Substitutions in a minibinder against an LprI-like domain

The starting design is an 88-residue minibinder that sets a helix and part of a β-sheet against the lysozyme inhibitor LprI-like N-terminal domain-containing protein from Burkholderiaceae. All structures and outcomes here come from computed models of the complex, and none has been measured.

Target sequence: MQTHTFATSFDCSQASHADEAAICHDPGLAAMDRRLAQLYVAALQTVSDPESLRQSESDWFATRHQCGQNLDCLRRAYGERIGQFVGSLGSKPLLPGDGK

Starting design: MRRLLKRKRLRFEVDGVPVSVVASLYRLPDGYREMELRGRLRLPESGAERRVTQRIPRVSISMFEELARAFARKFGRQALRELREAAR

Predicted starting complex, target first:
């Protein structure tokens, strides 16, 4: 079995959940995880309600957790969330009740 | 309680205005790491000031430097913009 892990925003040596283990062993997912962490830290500086953004991120982690080790599910979750952050740092809000 | 593992101080300028950032990484009692990011910017002409503290849970040691830089880049620009807008 492949034991190689890639750098992520969380500590892979302490990864105990199936989704975390899958991310740690997939270079594309690990790269998206690192990018998402940077976008999140930046977005916290721009939103009007940082506490709502923290809750939204917590909710997103719960949806990622439901993917388990399913790589396509994980890739979709990261791709969608990254897209939301990229849109928000341009013009689109990240919080519920946005878009209008 | 929490234990300091790593700290980095960043000092730089945005449009000639000094910015100070302190990033700290702590080990929590549950064994996970929490990153604390503190930024400060003060307009020299008016003394108006912006301070921010941000905490990011479950941060790996390997990402500490990159997250500190991501915070610093955005904080300086945003804080300066907000202070200048408030002065109008």
């Amino acid at each position: 079995m492949q034991t190689h892990t890639f750098a992520t925003s969380f500590d892979c040596s302490q990864a105990s959940h199936a989704d975390e283990a899958a991310i740690c062993h997939d270079p594309g997912l690990a790269a998206m995880d690192r990018r998402l962490a940077q976008l999140y830290v930046a977005a916290l500086q721009t939103v009007s309600d940082p506490e709502s953004l923290r809750q939204s991120e917590s909710d997103w982690f719960a949806t990622r957790h439901q993917c388990g080790q399913n790589l396509d599910c994980l890739r979709r979750a990261y791709g969608e969330r990254i897209g939301q952050f990229v849109g928000s740092l341009g013009s689109k809000p990240l919080l519920p009740g946005d878009g209008k | 309680m929490r234990r300091l593992l790593k700290r980095k101080r960043l000092r730089f300028e945005v449009d000639g205005v000094p910015v100070s950032v302190v990033a700290s990484l702590y080990r929590l009692p549950d064994g996970y790491r929490e990153m604390e990011l503190r930024g400060r910017l003060r307009l020299p002409e008016s003394g108006a000031e912006r301070r921010v503290t941000q905490r990011i849970p479950r941060v790996s040691i390997s990402m500490f430097e990159e997250l500190a830089r991501a915070f610093a880049r955005k904080f300086g620009r945003q804080a300066l913009r907000e202070l200048r807008e408030a002065a109008r």

The binder's helix lies along a target helix. Binder Met63 rests against target Ser9 and Arg34, Leu67 covers Ala37, Gln38 and Val41, Phe71 meets Val41 and Gln45, and Lys74 reaches Ala42, Gln45 and Thr46. From the binder's fourth strand, Ile56 touches target Tyr40 and Val41, while Gln54 leans on Leu44 and hydrogen-bonds to Gln45 and the Val41 backbone.

Near the target's N-terminus, binder Ser60 hydrogen-bonds to the backbone of loop residues Thr8 and Ser9 and touches Phe10. Salt bridges join binder Arg33 to target Asp11 and binder Arg58 to target Glu20. Each mutant is made from, and compared with, the best design so far, which I call the working design.

1. The first mutant has lysine in place of Arg33 and alanine in place of Met63. The modelled interface deteriorates sharply, and the binder has no reliable placement. Lysine keeps the third strand's positive charge for target Asp11, whereas alanine removes most of the helix side chain that lay against target Ser9 and Arg34. Lost packing is the likelier cause, though this pair cannot establish that.

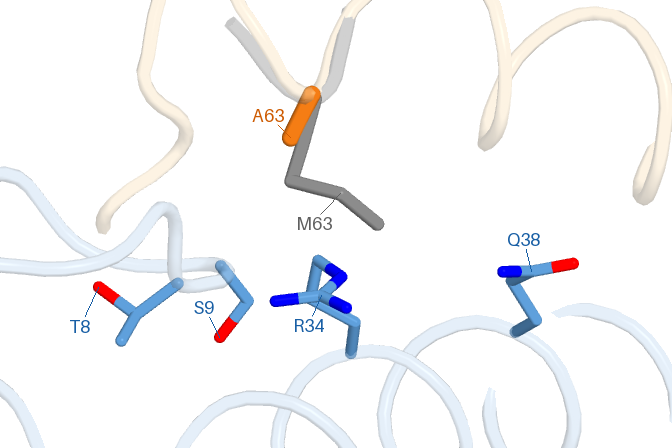
Alanine in place of Met63, overlaid on the earlier pose near target Ser9 and Arg34, with the old side chain gray, the new one orange and target residues blue. Only one of the repeated predictions is pictured each time, with dashes for its possible hydrogen bonds; only those that persist from model to model count as bonds in the text.

2. With proline in place of Arg77, the modelled interface deteriorates severely and no convincing pose remains. This arginine has no consistent contact with the target, but it belongs to the helix that supplies much of the interface. Proline cannot donate a backbone hydrogen bond, so I suspect it distorts that helix.

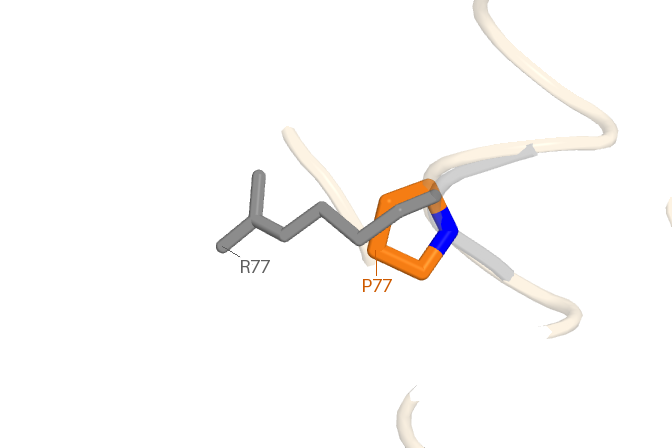
Proline in place of Arg77, overlaid on the earlier pose, with no target residue near enough to draw.

3. Leucine goes in place of Lys8, on the binder's first strand, and the modelled interface deteriorates. A charged side chain has become a hydrophobic one, but neither engages the target steadily, so the contacts offer no explanation.

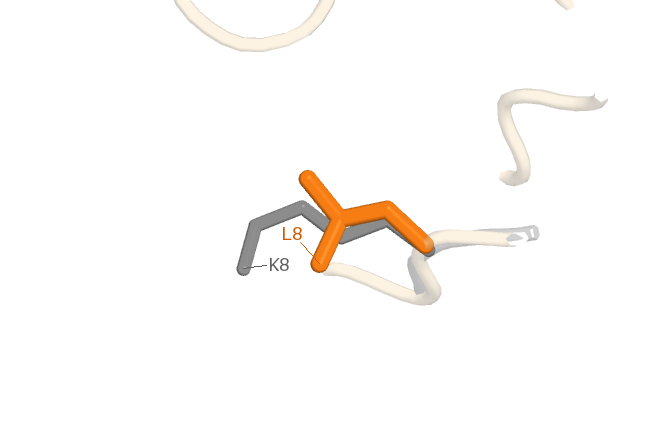
Leucine in place of Lys8, with no target residue close by.

4. Leucine in place of Met35, on the third strand, improves the modelled interface. Neither residue makes a lasting contact with the target, so any reason is conjecture: the branched, less flexible leucine may steady the binder's own packing. This mutant becomes the working design.

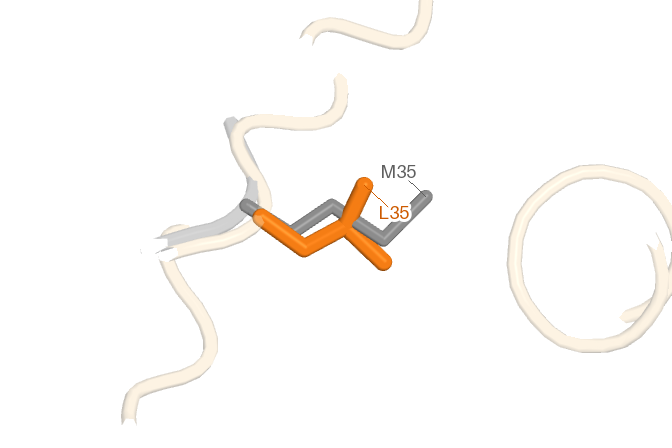
Leucine in place of Met35, with no target residue within drawing range.

5. Next comes glutamate in place of Arg33, and the modelled interface deteriorates greatly. Where arginine paired with target Asp11, two negative charges now sit close together. Other links go too: the hydrogen bonds from the binder's Gly31 backbone to target Gln14 and from binder Gln54 to target Gln45, and the salt bridge between binder Arg58 and target Glu20. As this is a single substitution, I infer that repulsion at Asp11 unsettles the wider interface.

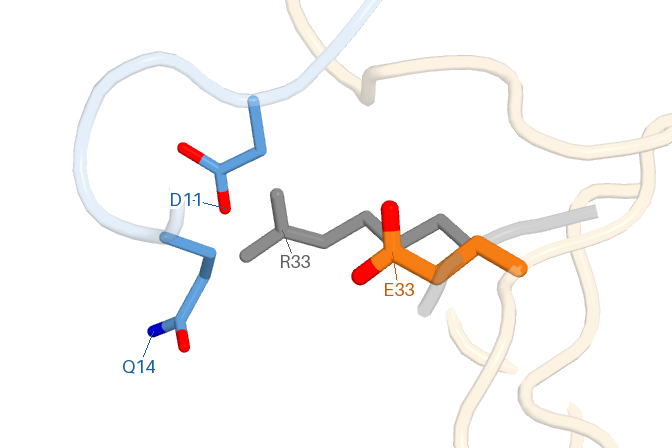
Glutamate in place of Arg33, beside target Asp11 and Gln14.

6. This mutant combines lysine in place of Gly31 with asparagine in place of Phe71. The modelled interface deteriorates badly, leaving the binder's position uncertain. Gly31 offers its backbone to target Gln14, and a side chain there may restrict the conformation needed. Phe71 covers target Val41 and Gln45 with a broad ring that a small polar amide would replace poorly. Either substitution could be responsible.

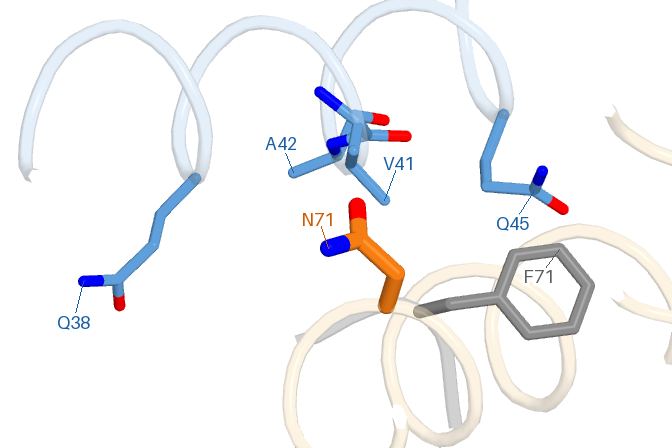
Asparagine in place of Phe71, overlaid on the earlier pose near target Gln38, Val41, Ala42 and Gln45.

7. With tyrosine in place of Val59 and lysine in place of Glu82, the modelled interface deteriorates markedly. The loop valine only grazes target Ser9, while the larger tyrosine lies against target Ser9, Ala37 and Phe61. On the helix, Lys82 gives up the glutamate's faint touch on target Gln45.

The binder also shifts. Its Asp30 backbone and Tyr32 now reach target His17, and Tyr32 hydrogen-bonds to target Asp19, but binder Gly31, Arg33 and Ile56 let go of target Gln14, Asp11 and Val41, respectively. The ring may gain its packing by pushing the binder out of register, although its effect is not separated from the charge reversal.

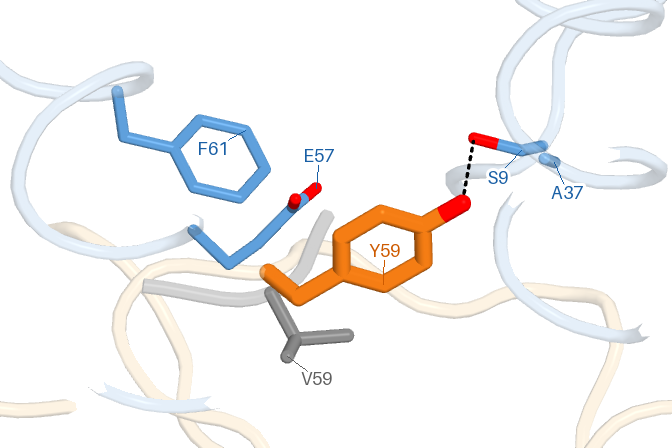
Tyrosine in place of Val59 near target Ser9, Ala37, Glu57 and Phe61, with the old binder overlaid on the new pose.

8. Leucine in place of Gln54 and histidine in place of Arg58 make the modelled interface deteriorate steeply. The binder adopts a different pose, with its Leu54 against target Arg54 and its His58 against target Phe61. Leucine has no amide for the hydrogen bonds to target Gln45 and the Val41 backbone, and a short, mostly neutral histidine is a poor partner for target Glu20. Losing these polar links may be what lets the binder move.

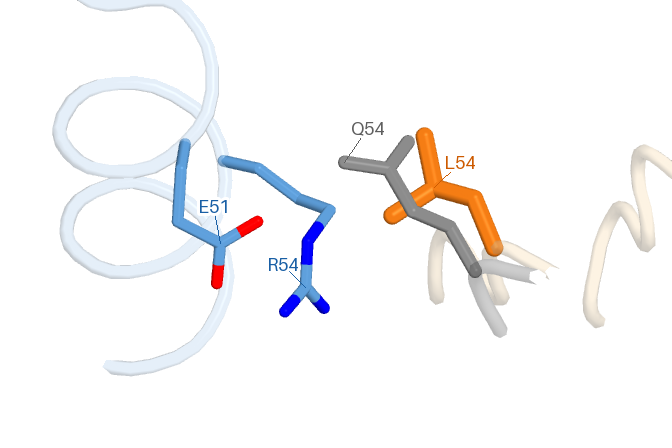
Leucine in place of Gln54 near target Glu51 and Arg54, with the old binder overlaid on the new pose.

9. Here the substitutions are lysine in place of Arg33 and glutamate in place of Ile61, and the modelled interface improves. Lys33 preserves the salt bridge to target Asp11. Glu61, early in the binder's helix, just brushes Asp11, where isoleucine had no regular contact. Meanwhile binder Ile56 leaves target Tyr40, and binder Ser60 loses hydrogen bonds to the Thr8 and Ser9 backbone.

These contacts do not account for the gain, and neither substitution can claim it alone. Lysine is evidently acceptable at position 33 in this setting, which adds to the suspicion on Ala63 in the first mutant. Both substitutions enter the working design.

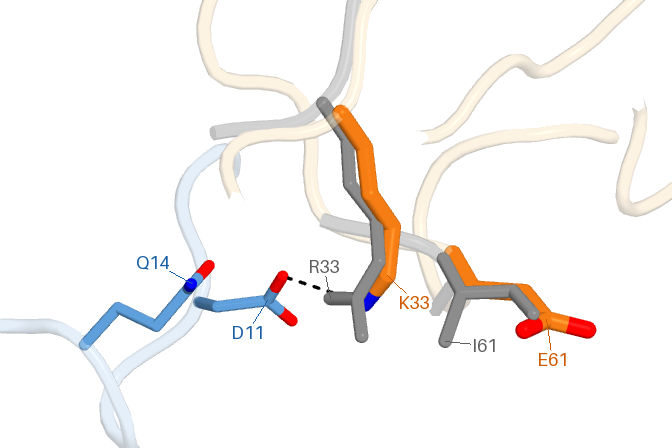
Lysine in place of Arg33 and glutamate in place of Ile61, with target Asp11 and Gln14.

10. Methionine in place of Tyr32 is paired with glutamate in place of Arg58. The modelled interface deteriorates heavily, and no pose can be trusted. In the working design, Tyr32 rests on target Gln14 from the third strand, and Arg58 now merely skims target Ser9 and Phe10. Methionine lacks the flat ring, and glutamate could bring a negative charge toward target Glu20. Both are plausible costs.

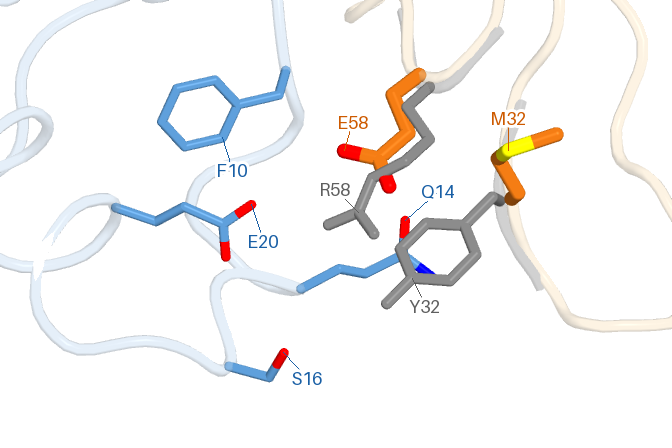
Methionine in place of Tyr32 and glutamate in place of Arg58, overlaid on the earlier pose near target Phe10, Gln14, Ser16 and Glu20.

11. With leucine in place of Tyr32 and lysine in place of Glu66, the modelled interface again deteriorates severely, without a dependable pose. The ring against target Gln14 is gone, and the charge is reversed at a helix position that lies against target Gln38. Two aliphatic replacements suggest that the tyrosine matters, but each comes with a charge reversal elsewhere.

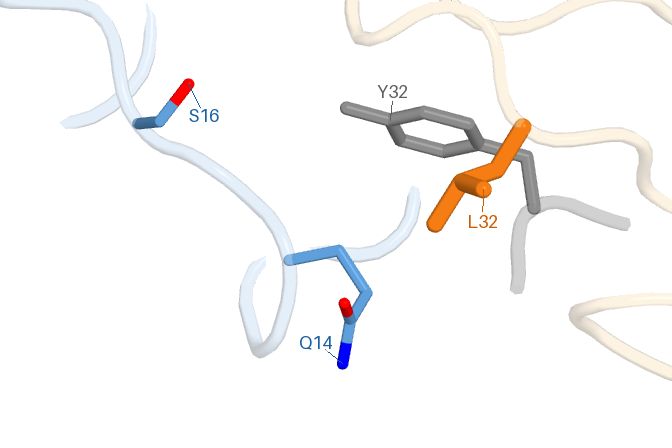
Leucine in place of Tyr32, with target Gln14 and Ser16.

12. Alanine goes in place of both Gln54 and Arg58. The modelled interface deteriorates sharply, and the binder's placement becomes ambiguous. The truncations remove the side chain that leans on target Leu44 and the one that skims Ser9 and Phe10. Those contacts look modest for so large an effect, so these residues may also support the binder's strand and loop.

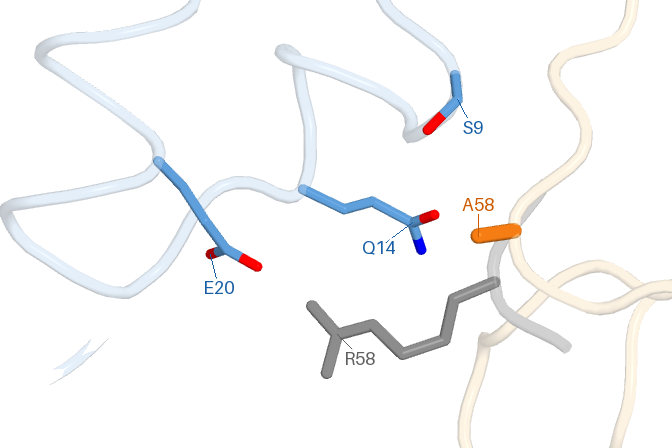
Alanine in place of Arg58, overlaid on the earlier pose near target Ser9, Gln14 and Glu20.

13. The mutant with isoleucine in place of Leu10 and alanine in place of Lys74 improves the modelled interface. Position 10, on the first strand, stays clear of the target before and after. Ala74 still meets target Ala42 and Gln45, though no longer Thr46, and binder Ser60 regains its hydrogen bond to the target's Thr8 backbone. A methyl group may let the helices sit together more comfortably than a long, charged lysine does, or the β-branched isoleucine may stabilize its strand. Both are carried into the working design.

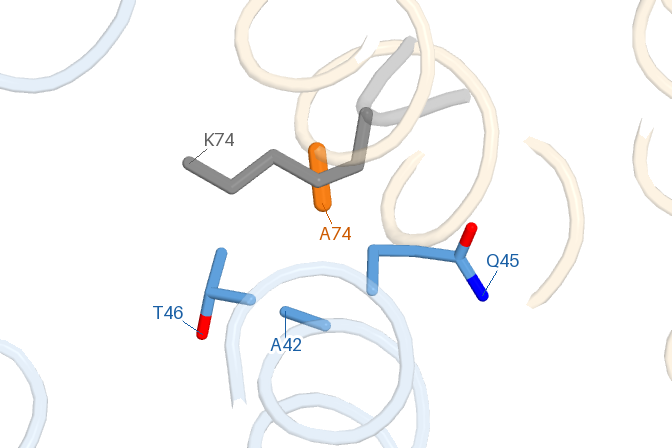
Alanine in place of Lys74, facing target Ala42, Gln45 and Thr46.

14. Asparagine in place of Gln54 leaves the modelled interface essentially unchanged. The shorter amide trades contact with target Leu44 for a hydrogen bond to target Gln45, while binder Phe75 loses its contact with Gln45. Gains and losses appear to cancel, and the working design keeps glutamine.

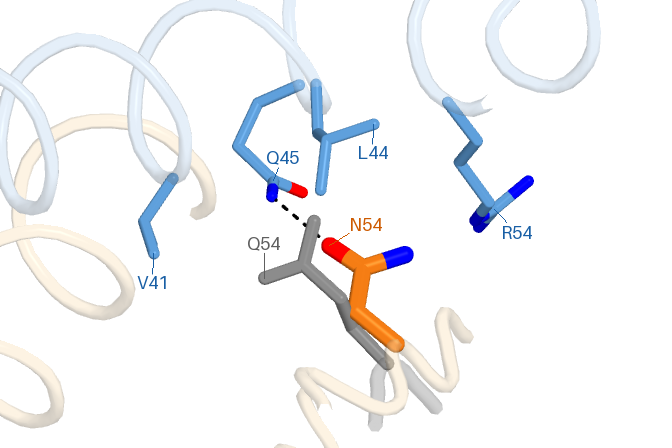
Asparagine in place of Gln54, among target Val41, Leu44, Gln45 and Arg54.

15. With glutamate in place of Asp15 and asparagine in place of Gln54, the modelled interface holds about level. Asn54 makes the same exchange of target Leu44 for Gln45. Neither acid in the binder's loop has a steady partner on the target, and the extra methylene seems to add nothing. Neither substitution is kept.

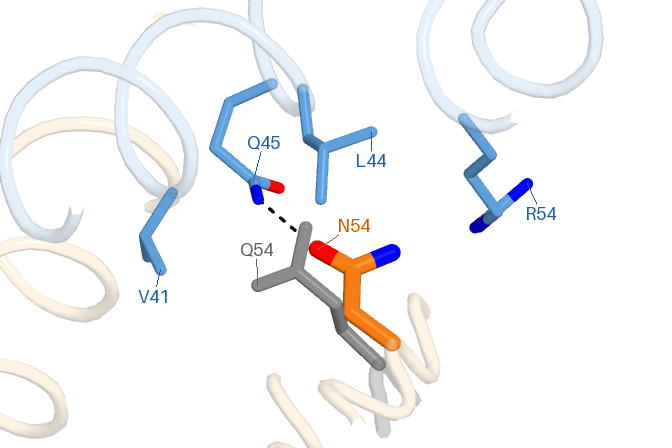
Asparagine in place of Gln54 in this mutant, with target Val41, Leu44, Gln45 and Arg54.

16. When histidine stands in place of Met63, the modelled interface deteriorates. The ring keeps the contacts with target Ser9 and Arg34 and adds hydrogen bonds to Gln38 and the Arg34 backbone. Binder Lys33 also settles against target Asp11, and binder Ser60 gains a hydrogen bond to the Ser9 backbone. The added contacts do not explain the decline. Perhaps burying a rigid polar ring costs more than its hydrogen bonds repay, in a space that flexible methionine fills easily.

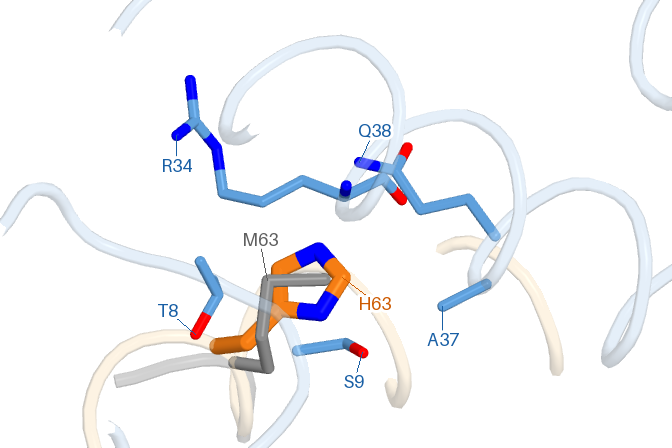
Histidine in place of Met63, among target Thr8, Ser9, Arg34, Ala37 and Gln38.

The best design overall is mutant 13, which differs from the start by Ile10, Lys33, Leu35, Glu61 and Ala74. Its modelled interface is greatly improved over the starting one, and its pose is predicted with confidence.

Final design: MRRLLKRKRIRFEVDGVPVSVVASLYRLPDGYKELELRGRLRLPESGAERRVTQRIPRVSESMFEELARAFARAFGRQALRELREAAR

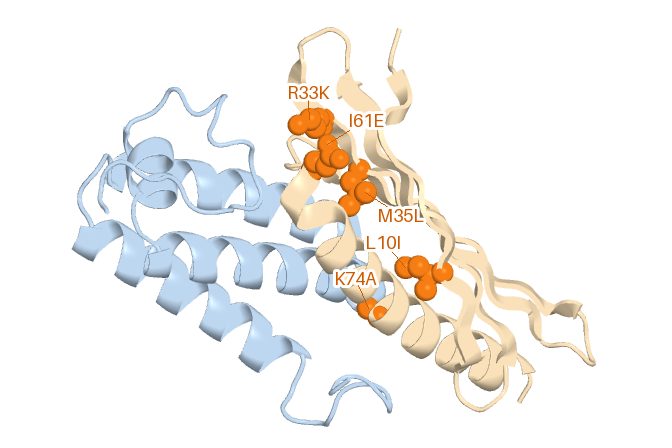
The final complex, with the target pale blue, the binder pale orange and the side chains that differ from the start as orange spheres.

On the target's N-terminal loop, the predictions favor polar complementarity. Asp11 wants a positive side chain at binder position 33, lysine or arginine. Gln14 is met by the binder's Gly31 backbone and Tyr32 ring, and the backbone of Thr8 and Ser9 by binder Ser60.

Along the target helix, the favored surface is largely nonpolar: binder Met63 against Arg34, Leu67 against Ala37 and Gln38, Ile56 against Val41, and Phe71 and Phe75 against Gln45. Small residues fit at 70 and 74, opposite target Gln38 and Ala42, while binder Glu66 and Gln78 flank them against Gln38 and Thr46. Either amide serves at binder position 54, and leucine is preferred to methionine at 35, away from the interface.

The predictions argue against an acid at binder position 33, proline at 77, histidine at 63 and leucine at 8. With less certainty, because the substitutions came in pairs, they discourage bulk at 59 and the replacement of Gly31, Tyr32, Arg58 or Phe71. Keeping the established pose appears to matter more than adding contacts.